The target is a class II aldolase/adducin family protein from Paenibacillaceae.

Target sequence: MEPEDLVLVREGSVEQGKQPSRSVLLHRAIYAQQPHVGSVLVAHSPYTMAFALTDRPFESKTIPEAYILLRGMPKLPFESVYASAEETAARFAPDVPLALVENNCVIATGSSLLNAFDRLEVAEYSAKSIIEAANLGAIVHMDDDSIRDIERAFGL

Starting binder sequence: MSLRDFLSDDDIRSLEIISKAGDYILRLFFKDGSSKSKRFKSKTKSFVEDAEEFMEEVEKAIEEILQ

Backbone model:
Amino acid sequence: MEPEDLVLVREGSVEQGKQPSRSVLLHRAIYAQQPHVGSVLVAHSPYTMAFALTDRPFESKTIPEAYILLRGMPKLPFESVYASAEETAARFAPDVPLALVENNCVIATGSSLLNAFDRLEVAEYSAKSIIEAANLGAIVHMDDDSIRDIERAFGL
Amino acid sequence: MSLRDFLSDDDIRSLEIISKAGDYILRLFFKDGSSKSKRFKSKTKSFVEDAEEFMEEVEKAIEEILQ
């Protein structure tokens, strides 16, 4: 018998031997609470995940693009995907599009699936830059004046 | 067909890409509340190490789900 590569799951139904993903509850909660969100992406992007696997804070004051997108990104407890969907969904906002979940995943939201994916790419390349730069020494962060200029220029 | 074409599909609401036992599981969630998944093996060990190769593998998996 050839392995079945595809599984069809409908909302509120279960086929024999198949169970609905617990993450569906989280996706629904985000859409219900966050009307600006059109799509939710959950991923194991490896460089971003390193910050979900360690106590290292995700420092966004590195380059303008990282600051604009990632300045409010929270790190949530492991169970946030399964046990606390409503509380987890409440952590998202128009200015908080991404979250890390400890020992679990990265969640990216967007107005569309393409937008959510583009945001995840920014997070991943930012994480890679931070990790690689640490091998060269201490990271030089943007100063407060530069941050203020960015905030003014982009209406933050 | 490119990843951007799939990601712009109005029928797809969300997507998961999760590593499991050395492979990846791609799951698509559709606006009608259904989902489909496909397990695939990646030639790269890291999304960032060879992003183009990984994205091609993801695109192939999406195409197979949508066929």
């Amino acid at each position: 018998m050839e392995p079945e590569d595809l599984v069809l799951v409908r909302e509120g139904s279960v086929e024999q031997g198949k169970q609905p993903s617990r993450s569906v509850l989280l996706h629904r909660a985000i859409y219900a609470q966050q009307p600006h969100v059109g799509s939710v992406l959950v991923a194991h992007s490896p460089y971003t995940m390193a910050f979900a696997l360690t106590d290292r804070p995700f420092e966004s004051k590195t380059i303008p693009e990282a600051y604009i997108l990632l300045r409010g990104m929270p790190k949530l407890p492991f169970e946030s995907v399964y046990a606390s969907a409503e509380e987890t969904a409440a952590r998202f906002a128009p200015d908080v599009p991404l979250a890390l979940v400890e020992n679990n995943c990265v969640i990216a939201t967007g107005s569309s699936l393409l937008n959510a994916f583009d945001r995840l790419e920014v997070a991943e390349y930012s994480a890679k830059s931070i990790i690689e730069a640490a091998n060269l020494g201490a990271i030089v962060h943007m100063d407060d004046d530069s941050i203020r200029d960015i905030e003014r220029a982009f209406g933050l | 067909m490119s990843l951007r074409d799939f990601l712009s599909d109005d029928d797809i609401r969300s997507l998961e890409i999760i590593s499991k036992a050395g492979d990846y599981i791609l799951r698509l969630f559709f606006k009608d509340g259904s989902s489909k998944s496909k397990r695939f093996k990646s030639k790269t060990k890291s999304f960032v190490e060879d992003a183009e190769e990984f994205m091609e593998e993801v695109e192939k998996a999406i195409e197979e789900i949508l066929q």

All structures and binding effects described here are model predictions, not experimental findings.

## Mutant 1

Problem: What does p.Glu49Asp, which shortens an acidic loop residue, do to the starting binder?

Solution: The mutant ranks better and becomes the working design. Neither side chain holds a steady target contact, but the binder repositions. Its Arg4 gains salt bridges to target Asp118 and Glu121, while its Val48 leaves target Tyr125. The benefit may be indirect.

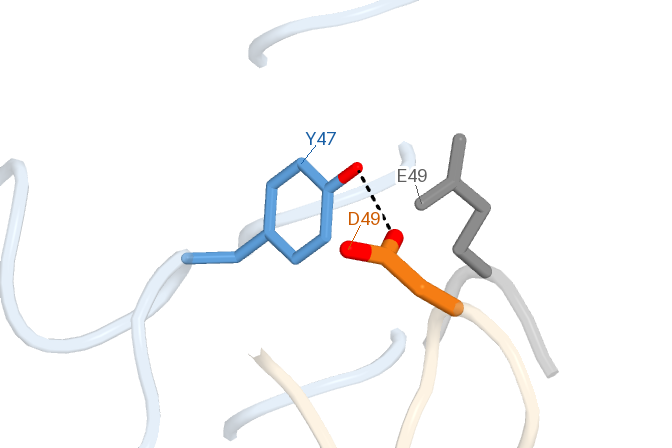
The p.Glu49Asp site near target Tyr47, with the old side chain gray, the new one orange and target residues blue. Each close-up shows one of several predicted models, with close polar atoms joined by dashes; the text counts only contacts that most of the models share.

## Mutant 2

Problem: How do p.Leu15Met in the binder's first strand and p.Ser37Ala in its third fare?

Solution: The modelled interaction gets stronger, and both are kept. Like leucine, the flexible, nonpolar Met15 lies against target Leu41 and Leu113 and makes backbone hydrogen bonds with target Val40 and Val42. Position 37 stays off the interface. The binder moves, but these contacts do not explain the gain.

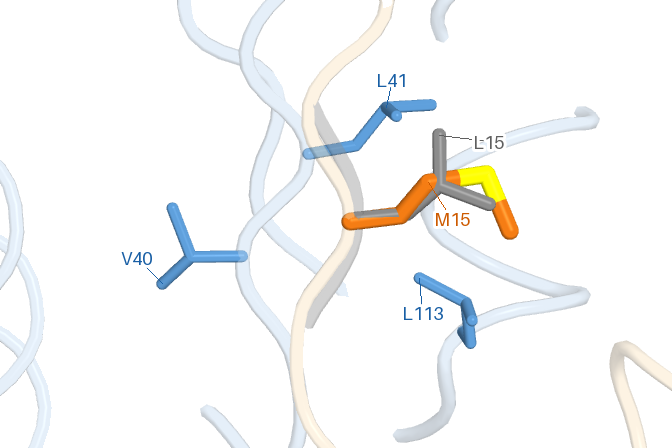
The p.Leu15Met site with target Val40, Leu41 and Leu113.

## Mutant 3

Problem: What follows from p.Ser35Ile in the third strand and p.Met55His in the second helix?

Solution: This mutant ranks far better and becomes the working design. Binder His55 keeps methionine's contact with target Phe117 and adds a hydrogen bond to target Glu121, so its polar ring plausibly suits this mixed surface. Binder Ile35 grazes target Gln19 and Val24, where serine made no lasting contact, and binder Ile17 now meets target Leu41. Neither mutation can be credited alone.

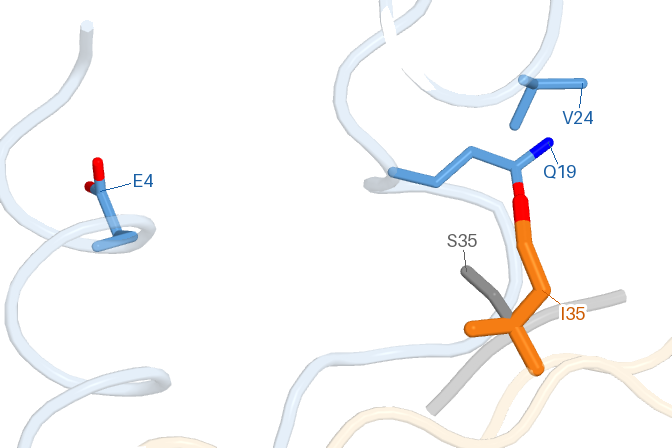
The p.Ser35Ile site with target Glu4, Gln19 and Val24.

## Mutant 4

Problem: How does the design respond to p.Ile17Val in the first strand and p.Lys45Arg in a loop?

Solution: The calculation strongly disfavors the pair, so it is dropped. The shorter binder Val17 keeps its backbone bonds to target Val42 and His44 but no longer reaches target Leu41. Binder Lys45 rested on target Tyr47, whereas arginine only skims target Pro46. As the binder moves, its Ser46 also loses target Tyr47 and Glu124. Either site could be responsible.

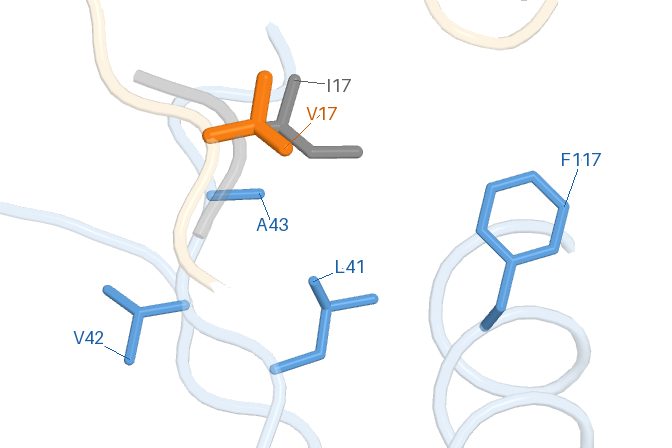
The p.Ile17Val site with target Leu41, Val42, Ala43 and Phe117.

## Mutant 5

Problem: What happens with p.Arg4Ile in the first helix and p.Ile18Phe in the first strand?

Solution: The ranking is about the same, and the working design stands. Binder Ile4 still touches target Leu114 but cannot form arginine's salt bridge to target Asp118. Binder Phe18 retains target Val42 and His44 while losing Ala43. The lost contacts seem dispensable here, unless the mutations offset each other.

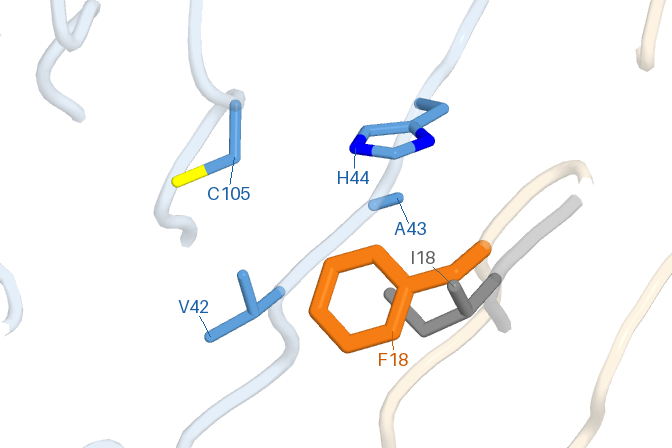
The p.Ile18Phe site with target Val42, Ala43, His44 and Cys105.

## Mutant 6

Problem: What is the effect of p.Arg39Trp in the third strand with p.Ser46Ile in a loop?

Solution: The mutations are expected to reduce affinity and are not kept. Binder Ser46 nestled against target Pro46 and Tyr47 and hydrogen-bonded to target Glu124. Isoleucine, bulkier and lacking a hydroxyl, does none of this. Binder Trp39 also gives up arginine's faint contact with target Val9, Arg10 and Gly12. The loop change looks the likelier cause.

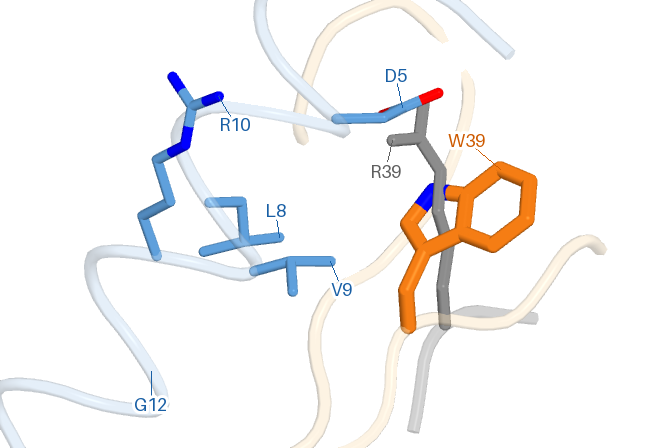
The p.Arg39Trp site with target Val9, Arg10 and Gly12.

## Mutant 7

Problem: How does p.Phe29Tyr in the second strand fare alongside p.Ser46Arg?

Solution: The mutant ranks worse and is set aside. Binder Tyr29 preserves the ring's contacts with target Val24 and His27, and its hydroxyl bonds to target Ser23. Binder Arg46, however, loses serine's contacts, and binder Asp49 leaves target Tyr47. Position 46 may need a small residue, which would mask any benefit from tyrosine.

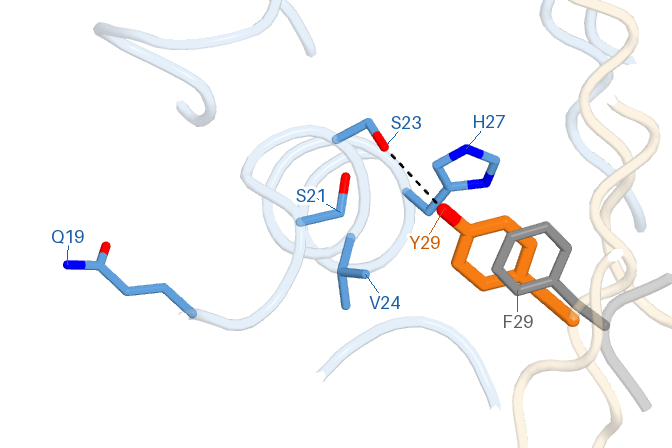
The p.Phe29Tyr site with target Ser23, Val24 and His27.

## Mutant 8

Problem: What comes of replacing first- and third-strand lysines through p.Lys20Phe and p.Lys38Asn?

Solution: The calculation favors this mutant, making it the working design. Neither new residue engages the target, and of the lysines only binder Lys38 brushed it, at Gly12. Binder Phe47 trades target Glu121 and Glu124 for Ala43 and Pro46, arguably better company for a nonpolar ring. Binder Ser46 loses its bond to target Glu124, so that bond appears optional. The benefit is probably indirect.

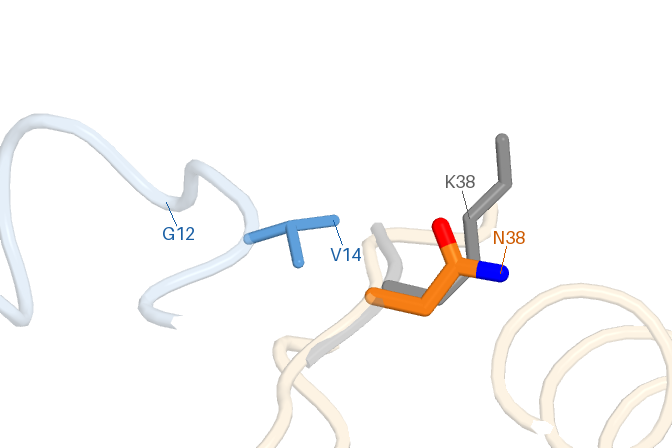
The p.Lys38Asn site with target Gly12 and Val14.

## Mutant 9

Problem: What results from p.Glu16Asp in the first strand and p.Tyr24Leu in the second?

Solution: The modelled interaction gets much weaker, and both are discarded. Binder Asp16 still hydrogen-bonds to target Ser23 and His27 but lacks glutamate's close fit against target His27 and Val42. Binder Leu24 loses tyrosine's light touch on target His44 and Pro46, and binder Phe47 leaves target Ala43 and Pro46. Side-chain reach may matter even when hydrogen bonds survive.

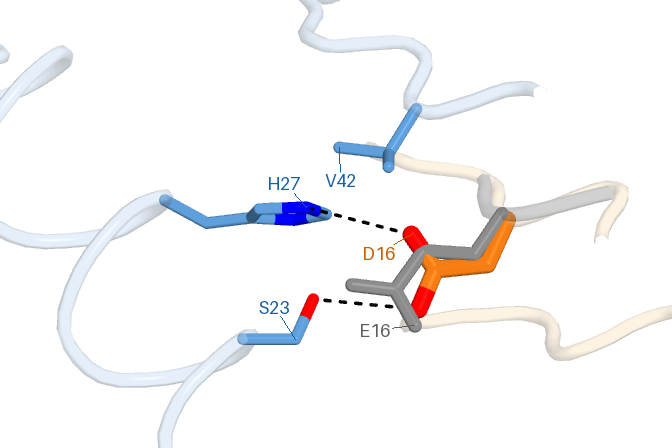
The p.Glu16Asp site with target Ser23, His27 and Val42.

## Mutant 10

Problem: What happens when p.Ile18Phe is paired with the loop mutation p.Lys45Tyr?

Solution: The pair ranks far worse and is not adopted. Where lysine only grazed target Pro46, binder Tyr45 lies along target His44, Ser45 and Pro46 and bonds to the His44 backbone. But binder Phe18 loses target Val42 and Ala43, and binder Ile17 and Ser19 lose their backbone bonds to target His44. The new contacts seem to come at the expense of strand pairing.

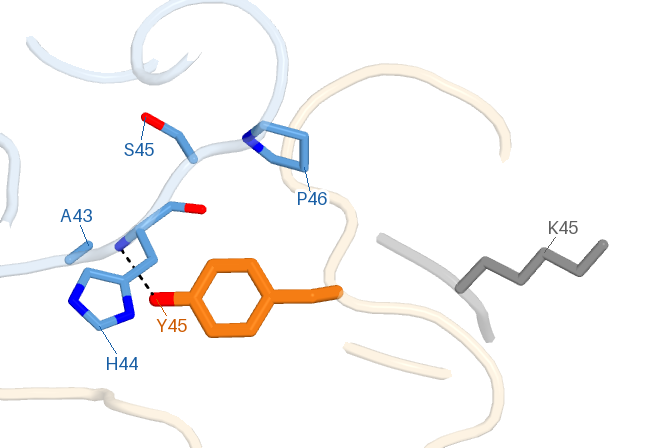
The p.Lys45Tyr site with target His44, Ser45 and Pro46, with the old binder laid onto the new pose.

## Mutant 11

Problem: How do the first-strand mutations p.Ile17Lys and p.Phe20Leu affect the design?

Solution: A large loss of affinity is predicted, so the working design stays. Binder Lys17 loses target Leu41 and the backbone bond to target His44, keeping only its pairing with target Val42. Position 20 remains out of contact. A charge beside the target's nonpolar Leu41 is the more plausible problem.

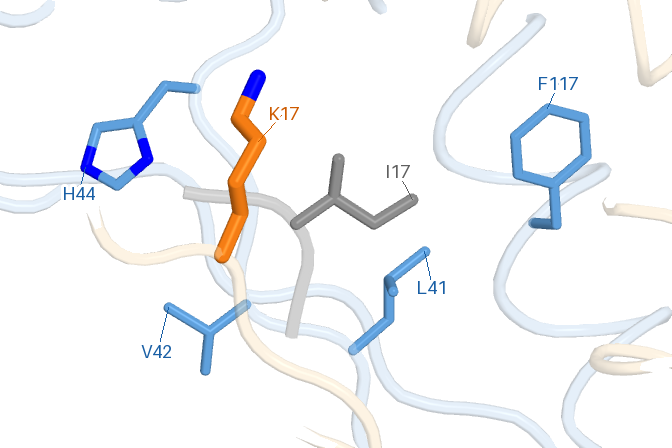
The p.Ile17Lys site with target Leu41, Val42, His44 and Phe117.

## Mutant 12

Problem: What do p.Ile17Ser in the first strand and p.Ser46Met in the loop produce?

Solution: They are strongly disfavored by the calculation and are dropped. The small, polar binder Ser17 keeps backbone bonds to target Val42 and His44 but leaves target Leu41, and binder Ile18 loses target Val42 and Ala43. Binder Met46 abandons target Pro46 and Tyr47, as the other larger residues did. Both sites may contribute.

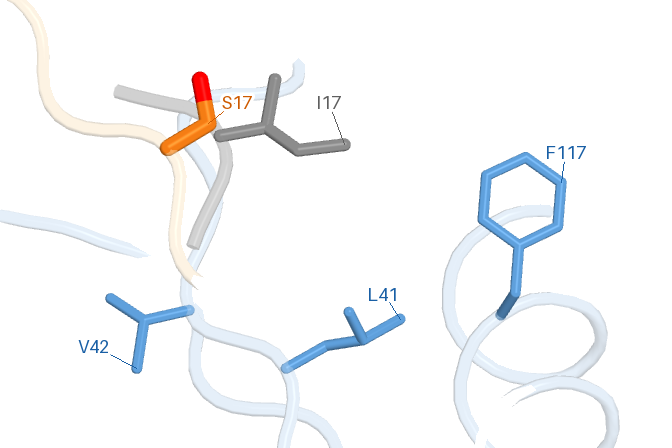
The p.Ile17Ser site with target Leu41, Val42 and Phe117.

## Mutant 13

Problem: What follows from p.Phe20Asp in the first strand and p.Val48Pro in the loop?

Solution: This mutant ranks far worse and goes no further. Binder Val48 lay against target Tyr47, Glu124 and Tyr125, whereas proline meets Glu121 and Glu124 and leaves the tyrosines. Binder Ser46 loses target Pro46 and Tyr47 too. Proline's rigid backbone may distort the loop, although binder Asp20, still off the interface, could act indirectly.

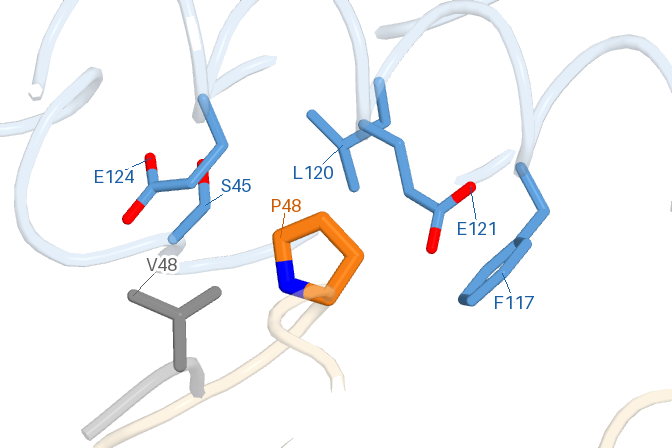
The p.Val48Pro site with target Phe117, Glu121 and Glu124, with the old binder laid onto the new pose.

## Mutant 14

Problem: How does the binder fare with p.Met15Val in the first strand and p.His55Arg in the second helix?

Solution: It ranks far worse, and neither mutation is kept. The model cannot place this binder reliably, so its new contacts are unknown. Valine may be too short to reach target Leu41 and Leu113 as methionine did, and arginine may fit poorly between target Phe117 and Glu121. Both ideas are tentative.

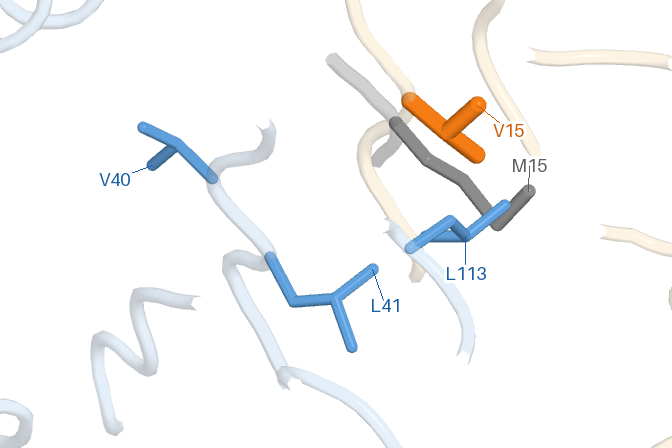
The p.Met15Val site with target Val40, Leu41 and Leu113.

## Mutant 15

Problem: What does p.Lys45Tyr do on its own?

Solution: The modelled interaction gets weaker, so lysine stays. Both side chains merely brush target Pro46, and binder Phe47 loses target Ala43, perhaps because the ring disturbs the loop. The larger drop in mutant 10 suggests that p.Ile18Phe added to the cost there.

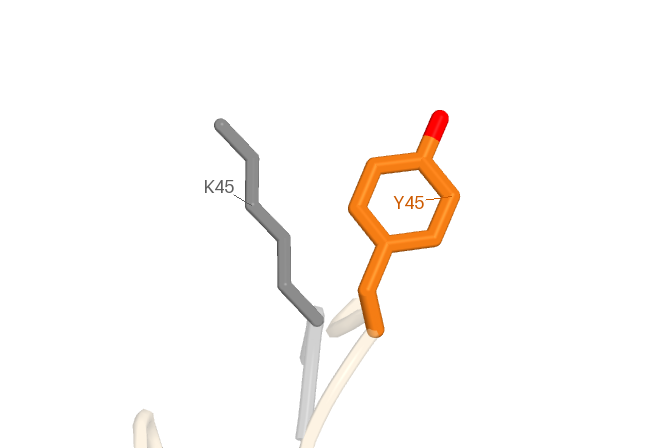
The p.Lys45Tyr site, with no target residue close enough to be drawn.

## Mutant 16

Problem: What is the effect of p.Phe20Ile in the first strand with p.Ile35Val in the third?

Solution: Predicted affinity is essentially unchanged, and the working design is retained. Binder Ile20 picks up target Met1, while binder Val35 loses isoleucine's glancing contact with target Glu15 and Val24. These peripheral positions seem to tolerate such nonpolar swaps.

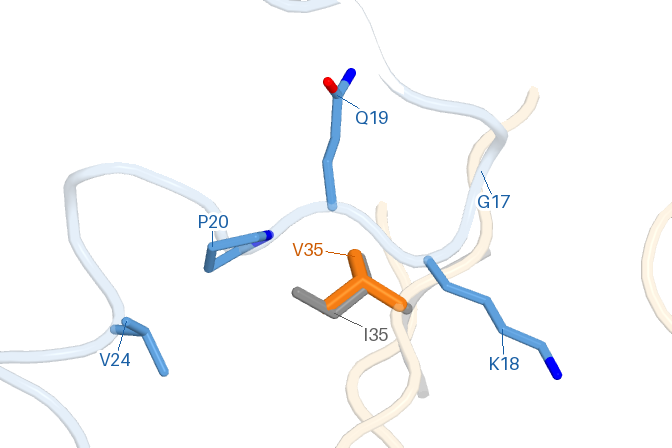
The p.Ile35Val site with target Gln19, Pro20 and Val24.

## Mutant 17

Problem: What comes of p.Ile17Leu in the first strand and p.Arg27Thr in the second?

Solution: The calculation shows no clear preference, so neither is adopted. Binder Leu17 keeps its backbone bonds to target Val42 and His44 but loses target Leu41, while binder Met15 gains target Phe117. Position 27 has no stable contact before or after. Losing target Leu41 therefore cannot alone explain the earlier results at position 17, where nonpolar bulk may matter more.

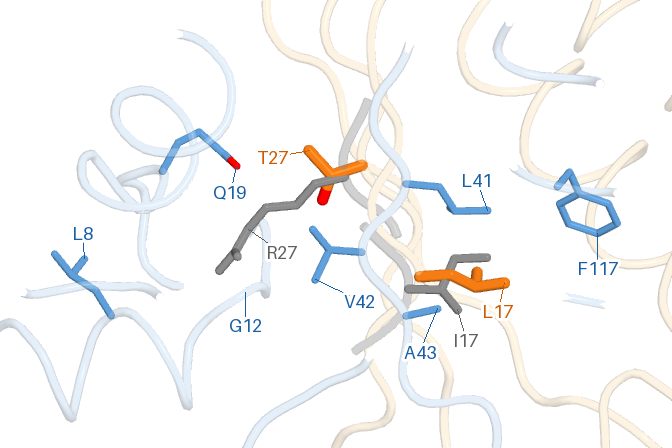
The p.Ile17Leu and p.Arg27Thr sites with target Gln19, Leu41, Val42 and Phe117.

## The final design

Mutant 8 is the best overall, ranking far better than the start, with a confidently predicted interface. It carries p.Leu15Met, p.Lys20Phe, p.Ser35Ile, p.Ser37Ala, p.Lys38Asn, p.Glu49Asp and p.Met55His.

Final sequence: MSLRDFLSDDDIRSMEIISFAGDYILRLFFKDGSIKANRFKSKTKSFVDDAEEFHEEVEKAIEEILQ

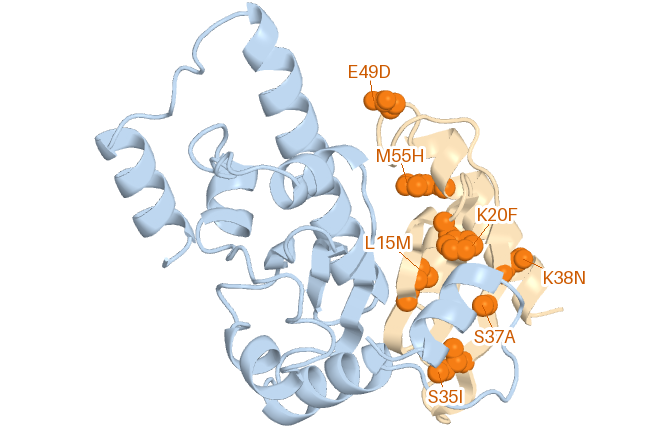
The final complex, with the target pale blue, the binder pale orange and side chains that differ from the start as orange spheres.

## What the target wants

The predictions favor a binder strand whose positions 15, 17 and 19 make backbone bonds along target Val40 to His44. That strand does best with methionine at 15 against target Leu41 and Leu113, glutamate at 16 reaching target Ser23, His27 and Val42, and isoleucine or leucine at 17. Binder Phe29 covers target Val24 and His27, while binder Leu7 and His55 meet target Phe117, with the histidine also bonding to target Glu121.

In the binder's loop, the predictions favor small Ser46 beside target Pro46, aromatic Phe47 against target Ala43 and Pro46, and nonpolar Val48 against target Tyr47 and Tyr125. In the final model, binder Asp49 bonds to target Tyr47 and forms a salt bridge with target Lys128.

The calculation disfavors tyrosine at binder position 45. On the less certain evidence of paired mutations, it also argues against shorter residues at 15 and 16, small or charged ones at 17, larger ones at 46, proline at 48 and arginine at 55.